# Single changes in a nanobody against a DUF493 protein

The target is a DUF493 domain-containing protein from unclassified Flavobacteriaceae.

Target sequence: MSLNANNDEFYSRFHEQLKKSQSWPGKYMFKFILKSNHTDINKLKDFFKKFKKKISIRSSSKENYISITITVSLISSQDVILTYKKVSKIKGIIMI

Starting nanobody, numbered sequentially: EVQLVESGGGLVQAGGSLRLSCAASGFTISDYLTTWYRQAPGKEREWVAAISPPGQTLYADSVKGRFTISRDNSKNTVYLQMNSLKPEDTAVYYCNVRNFFPFLPPAEYWGQGTQVTVSS

The predicted pose of the binder on its target:
Amino acid sequence: MSLNANNDEFYSRFHEQLKKSQSWPGKYMFKFILKSNHTDINKLKDFFKKFKKKISIRSSSKENYISITITVSLISSQDVILTYKKVSKIKGIIMI
Amino acid sequence: EVQLVESGGGLVQAGGSLRLSCAASGFTISDYLTTWYRQAPGKEREWVAAISPPGQTLYADSVKGRFTISRDNSKNTVYLQMNSLKPEDTAVYYCNVRNFFPFLPPAEYWGQGTQVTVSS
Repeated sequence: MSLNANNDEFYSRFHEQLKKSQSWPGKYMFKFILKSNHTDINKLKDFFKKFKKKISIRSSSKENYISITITVSLISSQDVILTYKKVSKIKGIIMI
Repeated sequence: EVQLVESGGGLVQAGGSLRLSCAASGFTISDYLTTWYRQAPGKEREWVAAISPPGQTLYADSVKGRFTISRDNSKNTVYLQMNSLKPEDTAVYYCNVRNFFPFLPPAEYWGQGTQVTVSS
């Protein structure tokens, strides 16, 4: 079973709700949980390098994981969906 | 009616294995972020493992390499396979689901928990 095919069907079911949830262009908040290591943090930052964005980071020393919030200015709801699909392929992170 | 039911807990000797189940009814579990938590007496609730709708997984360092989270969509169930159990794993294990997308109305559901006891 292709992971891409499941992602496309899953995201298409929610695209209309996203489109209606706010005006576009607009700011959208992505939130991630990942390991507190430099490589995974930098992969995520590099992915968002071209976006106009604000990044907030919190850490949990007990679980050795961090929470990263990236608020991005995007033109359309489709840009949000494309971003989710691409970021879902990065190992070592969970989108929330 | 929405329900989450954990099962599969019990008493097991150190080094043993258990498989916990979190069965969902009234909703499609694969649309939600599913997280296993545990809480030992007198301790704060601890994050254990999570699985996302696209299938990404993460584990707490204390269980990494010993526990495996998985999902069977045909049974609408998330599992936690627990191997090489230690007395420190003794806790009530809780299944939690929450909306994956922040633009959806907030929704979060907890099971009532299943006891895991690891004897030495």

All structures and binding outcomes here are computed predictions, not measurements.

## F103D

Phe103, in the binder's CDR3, lies against target Phe14, Gln17, Leu18 and Tyr28. With F103D in place, the binder is predicted to fall far short of the starting design, which remains the baseline. No reliable bound arrangement emerges, probably because a carboxylate is costly to bury in this largely nonpolar patch.

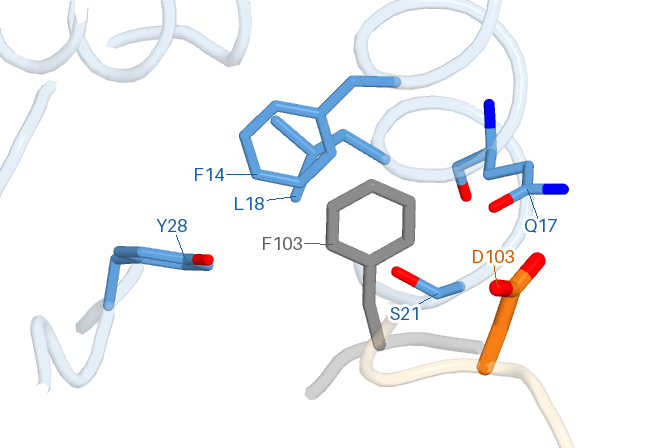
F103D near target Phe14, Gln17, Leu18 and Tyr28, with the old side chain gray, the new one orange and target residues blue. These views use one predicted model apiece and draw its polar contacts as dashes; only those that persist from model to model count as bonds in the text.

## L33A

CDR1 Leu33 contacts target Ile94 and Ile96. Predicted affinity after L33A stands below that of the baseline. Alanine keeps only the Ile96 contact, suggesting that a methyl group covers too little of this hydrophobic surface.

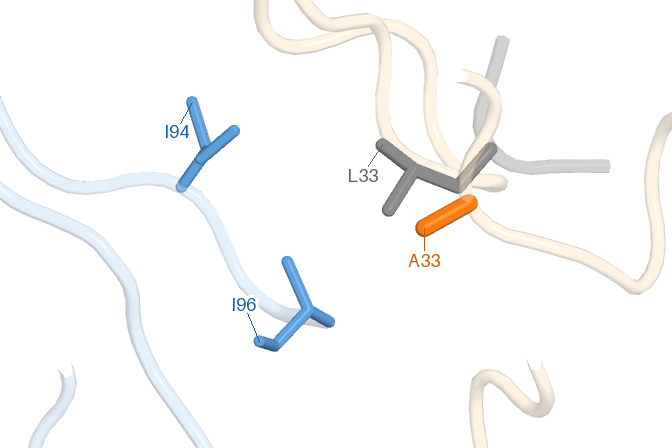
L33A beside target Ile94 and Ile96.

## F100P

CDR3 Phe100 rests on target Phe10 and Met95. In this binder, F100P reduces predicted binding. Proline only grazes target Phe10 and Ile96, and binder Phe101 loses target Tyr11. The missing ring and a constrained backbone may both contribute.

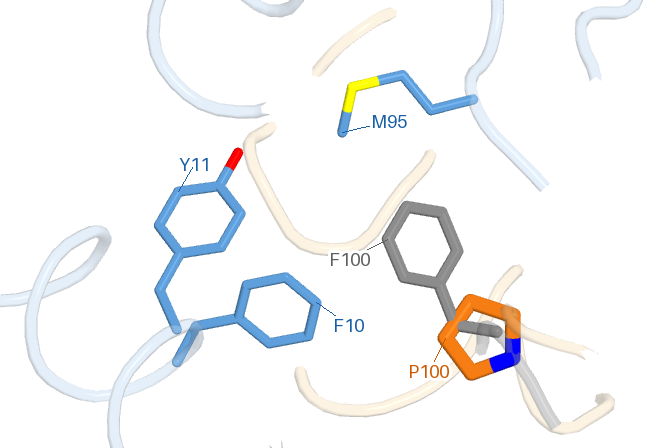
F100P with target Phe10, Tyr11 and Met95.

## S52M

CDR2 Ser52 makes marginal contact with target Ile94. The prediction for S52M is that binding is sharply down. The complex cannot be modelled with confidence; a long side chain may simply lack room here.

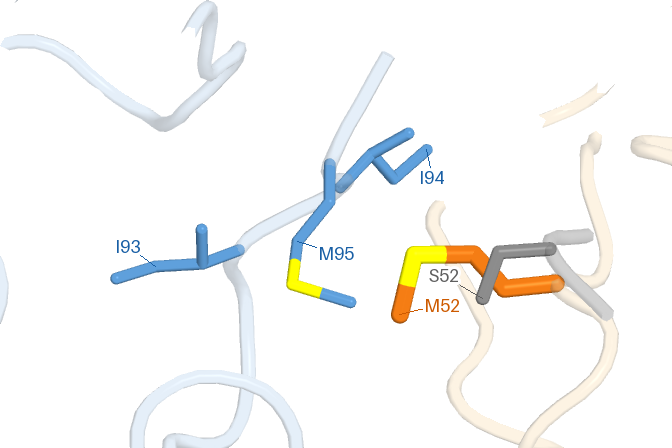
S52M near target Ile93, Ile94 and Met95.

## F100D

Aspartate replaces the binder ring that meets target Phe10 and Met95. With F100D, the computed affinity for the target falls. Asp100 touches target Ile96 and forms a salt bridge with target Lys31, but this apparently cannot repay the lost aromatic packing.

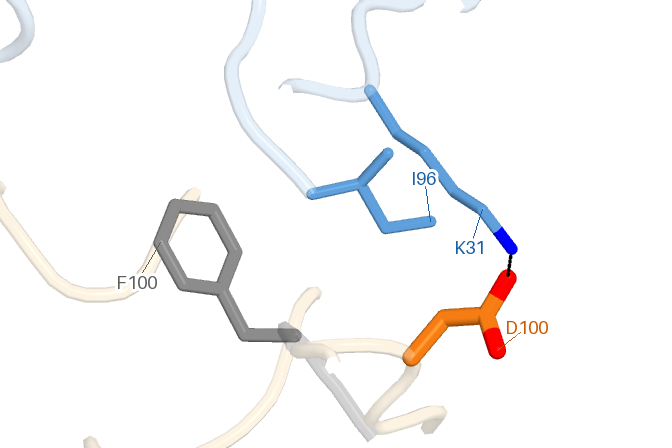
F100D with target Lys31 and Ile96, the old binder overlaid on the new pose.

## P102D

CDR3 Pro102 lightly brushes target Tyr28, Met29, Tyr84 and Ile96. With P102D in place, the binder is expected to underperform the baseline by a wide margin. Its placement becomes uncertain, plausibly because the change both loosens the loop and puts a charge among hydrophobic groups.

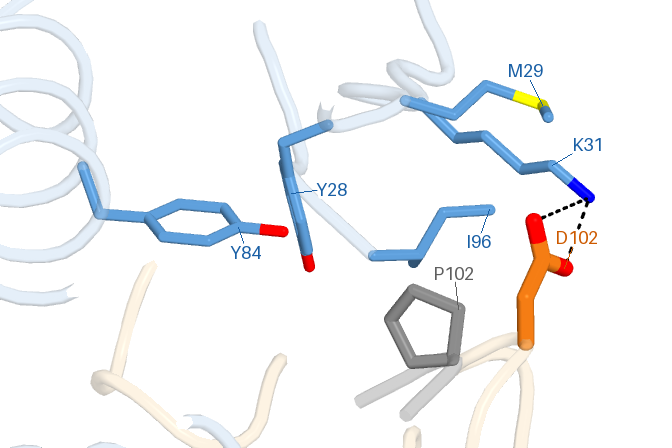
P102D among target Tyr28, Met29, Lys31, Tyr84 and Ile96.

## L58Y

CDR2 Leu58 nestles among target Ile33, Leu34, Tyr65, Gly92 and Ile94. Modelled affinity after L58Y stands far below the baseline's. There is no dependable structure to inspect, but tyrosine is probably too bulky for this site.

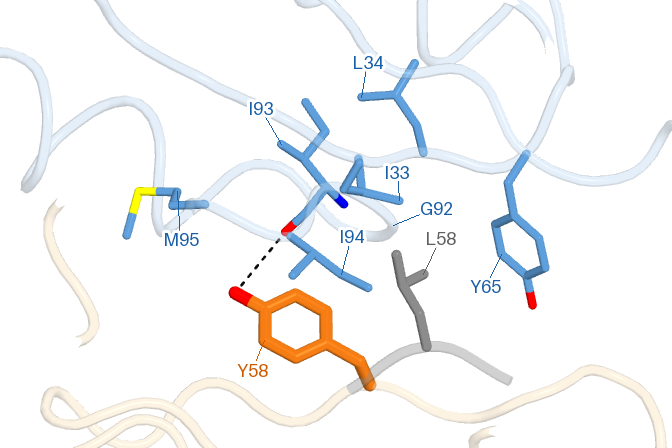
L58Y near target Ile33, Leu34, Tyr65 and Ile94.

## S52Y

Tyrosine replaces binder Ser52, which just reaches target Ile94. In this binder, S52Y greatly reduces predicted binding. As with methionine, no convincing complex forms in the model, consistent with a position that has little spare space.

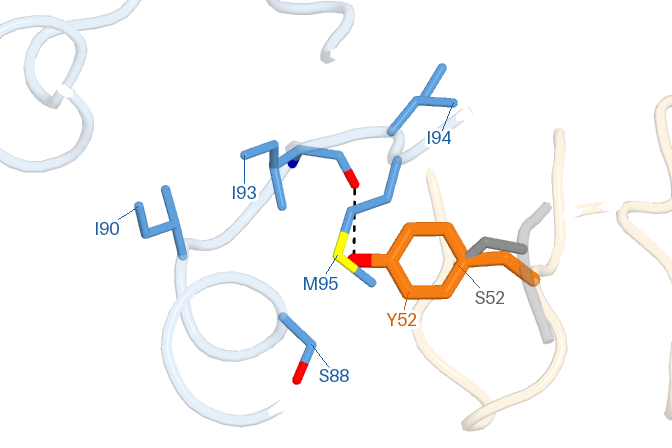
S52Y near target Ser88, Ile90, Ile93, Ile94 and Met95.

## L33V

Binder Leu33, lying against target Ile94 and Ile96, is shortened by one carbon. The prediction for L33V is that binding is up, and this design becomes the baseline. Val33 only skims target Ile94 and Met95, but binder Ser52 now meets Ile94 firmly and binder Phe100 reaches target Tyr84. Binder Gln56 loses its hydrogen bond to the target Ile93 backbone. Valine may let its neighbours settle closer while retaining bulk that alanine lacks.

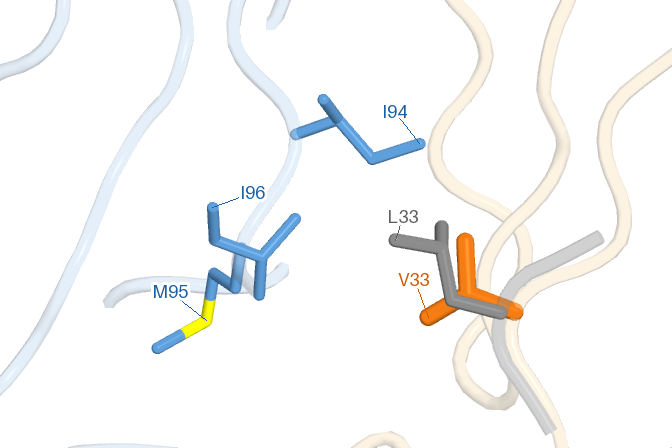
L33V beside target Ile94, Met95 and Ile96.

## F101G

CDR3 Phe101 contacts the target's aromatic Phe10, Tyr11, Phe14 and Tyr84. With F101G, predicted affinity rises, and the change is carried forward. Glycine makes only faint contacts, while binder Pro54 gains target Met95 and binder Gln56 regains its bond to target Ile93. Other contacts with target Phe14 and Tyr28 disappear, so contacts alone do not explain the gain; glycine may relieve crowding or loop strain.

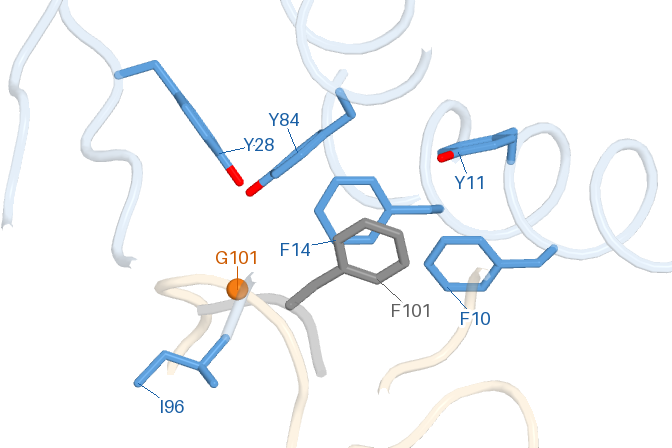
F101G among target Phe10, Tyr11, Phe14 and Tyr84.

## L58Y on the L33V/F101G baseline

Binder Leu58 now touches target Ile33, Lys35 and Ile94. With L58Y in place, the binder is again predicted to trail the baseline badly. Tyr58 lies against target Ile93 and Ile94, abandoning Ile33 and Lys35, and nearby CDR2 contacts rearrange. The ring seems unable to occupy leucine's site.

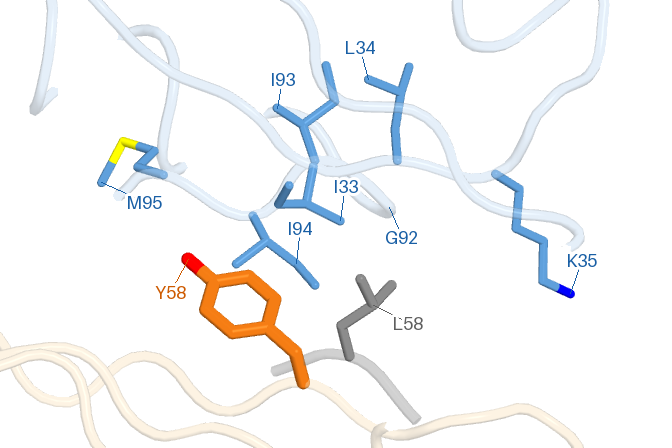
L58Y with target Ile33, Lys35, Ile93 and Ile94.

## P53G

CDR2 Pro53 sits against target Phe10. Computed affinity after P53G stands below that of the baseline. Glycine scarcely reaches that ring, although binder Pro54 picks up target Phe10 and Tyr11. Proline likely supplies both nonpolar surface and useful rigidity.

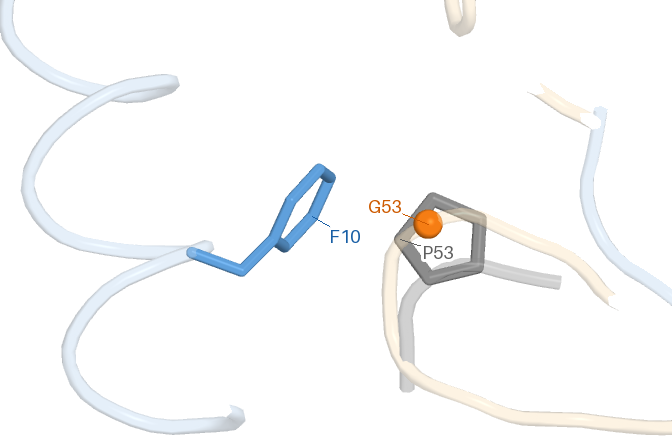
P53G beside target Phe10.

## F103V

Binder Phe103 now contacts Phe14, Gln17, Leu18 and Ser21 along a target helix. In this binder, F103V boosts predicted binding, giving a new baseline. Valine keeps the same partners, and the backbone of binder Leu104 gains hydrogen bonds to target Gln17 and Ser21. A compact hydrophobic side chain probably lets the loop approach the helix more closely.

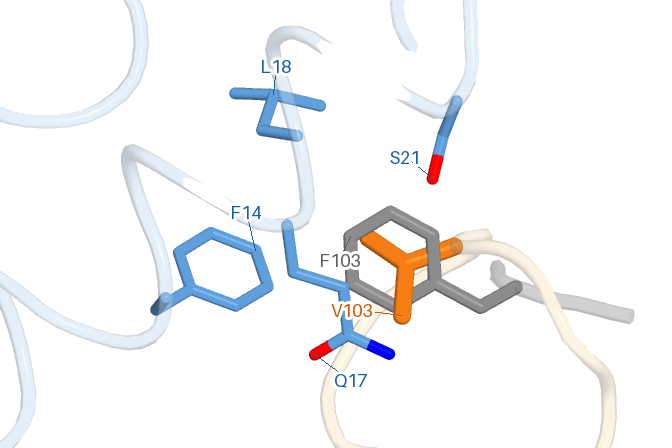
F103V against target Phe14, Gln17, Leu18 and Ser21.

## D31T

CDR1 Asp31 forms a salt bridge with target Arg13. For D31T, the prediction is that binding is down. Threonine has no persistent target contact, and loss of the charge pair is the likely cause.

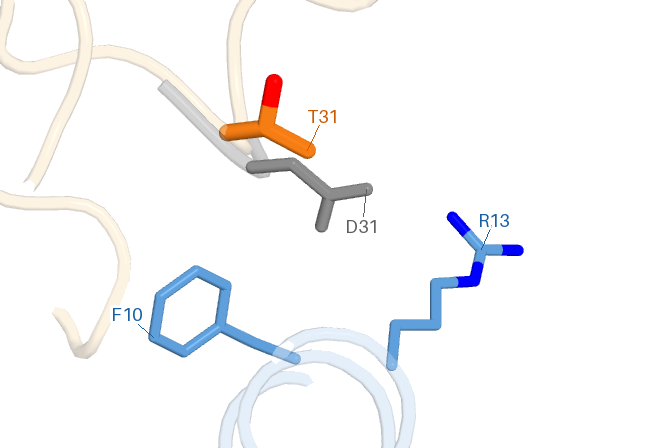
D31T near target Phe10 and Arg13.

## F100Y

Binder Phe100 is now surrounded by target Phe10, Phe14, Tyr84, Met95 and Ile96. With F100Y, the expected affinity falls. Tyrosine keeps all these contacts except Ile96, and binder Leu104 loses its bond to target Gln17. The added hydroxyl may be hard to accommodate in this hydrophobic cluster.

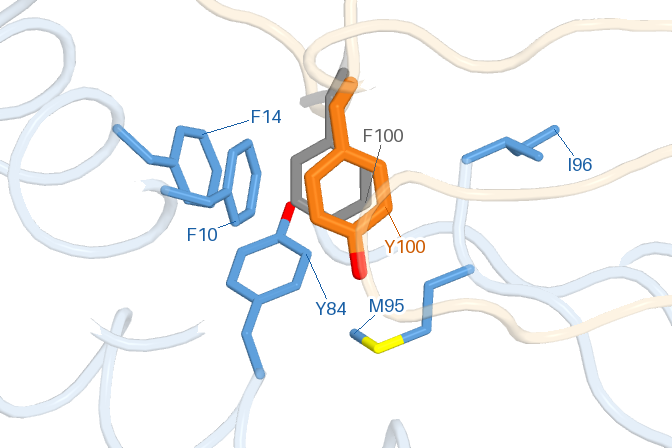
F100Y among target Phe10, Phe14, Tyr84, Met95 and Ile96.

## L58S

In this baseline, binder Leu58 contacts target Ile33, Tyr65 and Ile94. With L58S in place, the design is predicted to bind much more weakly. Serine retains only Ile94, and binder Leu104 loses its hydrogen bonds to the helix. Together with the tyrosine results, this suggests a site that needs a medium-sized hydrophobic group.

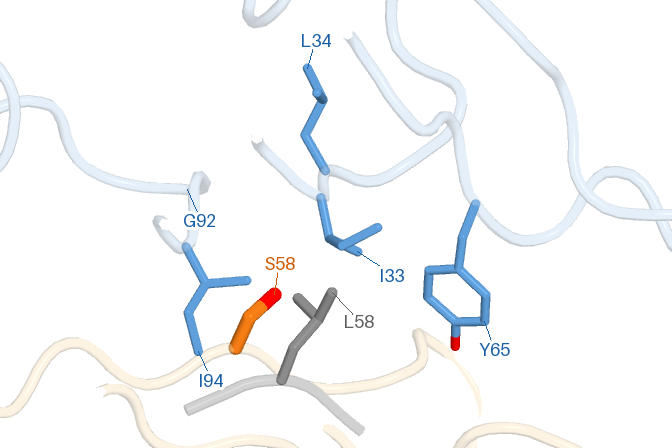
L58S near target Ile33, Tyr65 and Ile94.

## P102G

Binder Pro102 now rests against target Tyr28 and Met29. Predicted affinity after P102G is lower than the baseline's. Glycine trades that packing for a backbone hydrogen bond to Tyr28, while binder Leu104 loses its bonds to target Gln17 and Ser21. Proline may hold CDR3 in the shape those bonds require.

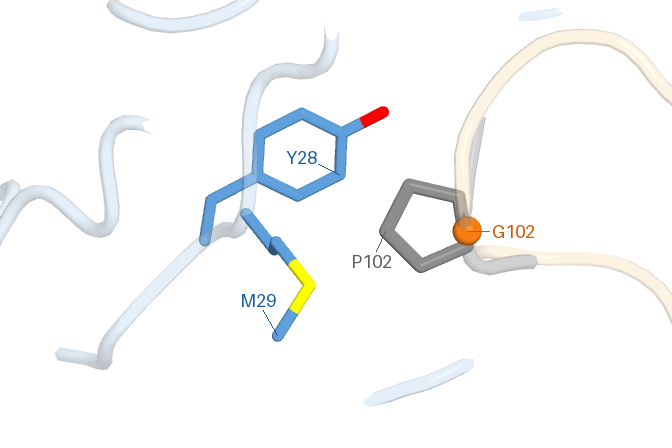
P102G beside target Tyr28 and Met29.

## V103A

Binder Val103 touches target Phe14, Gln17, Leu18 and Ser21. In this binder, V103A reduces modelled binding. Alanine makes no lasting contact, and the hydrogen bonds from binder Leu104 to the target vanish. It appears too short to anchor the loop on the helix.

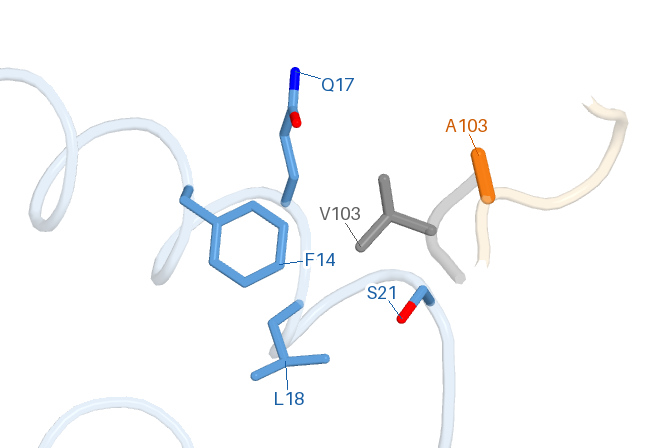
V103A with target Phe14, Gln17, Leu18 and Ser21.

## Y59N

CDR2 Tyr59 makes a backbone hydrogen bond to target Tyr65. The prediction for Y59N is that binding is essentially flat, and the change is not kept. Asn59 makes a backbone bond to target Lys35 instead, suggesting that the side chain matters little.

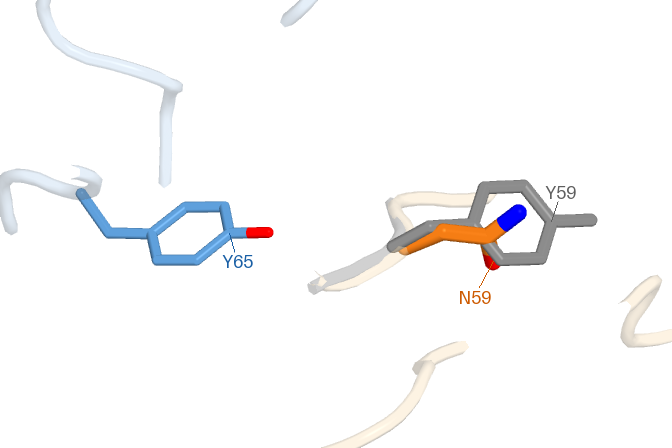
Y59N beside target Tyr65.

## L33V, F101G and F103V together

The best design carries these three changes. It is predicted to bind far better than the starting nanobody, and its interface is modelled with confidence.

Final sequence: EVQLVESGGGLVQAGGSLRLSCAASGFTISDYVTTWYRQAPGKEREWVAAISPPGQTLYADSVKGRFTISRDNSKNTVYLQMNSLKPEDTAVYYCNVRNFGPVLPPAEYWGQGTQVTVSS

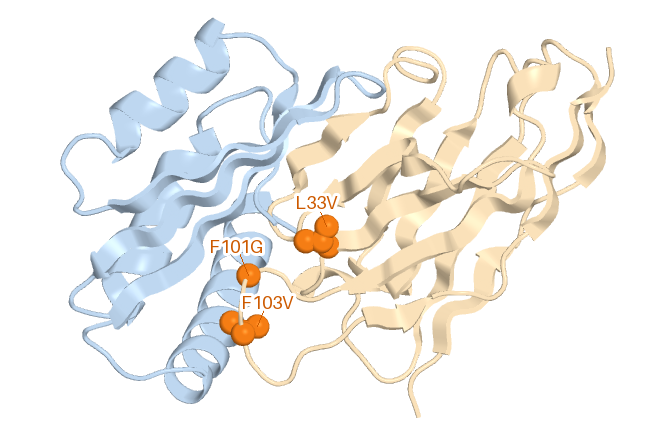
The final complex, with the target pale blue, the binder pale orange and the changed side chains as orange spheres.

## What the target wants from a binder

The predictions favor hydrophobic side chains of closely matched size. Binder Leu58 fits against target Ile33, Tyr65 and Ile94, while binder Phe100 joins the target cluster of Phe10, Phe14, Tyr84, Met95 and Ile96. At binder positions 33 and 103, valine does better than either the larger original residue or alanine.

Around these anchors, the favored binder keeps prolines at 53 and 102, a small serine at 52, and glycine rather than phenylalanine at 101. Its Asp31 pairs with target Arg13, and its Leu104 backbone bonds to target Gln17 and Ser21.

The predictions argue against bulk at binder position 52, tyrosine or serine at 58, proline or an added hydroxyl at 100, and aspartate at 100, 102 or 103, even where it gains a salt bridge.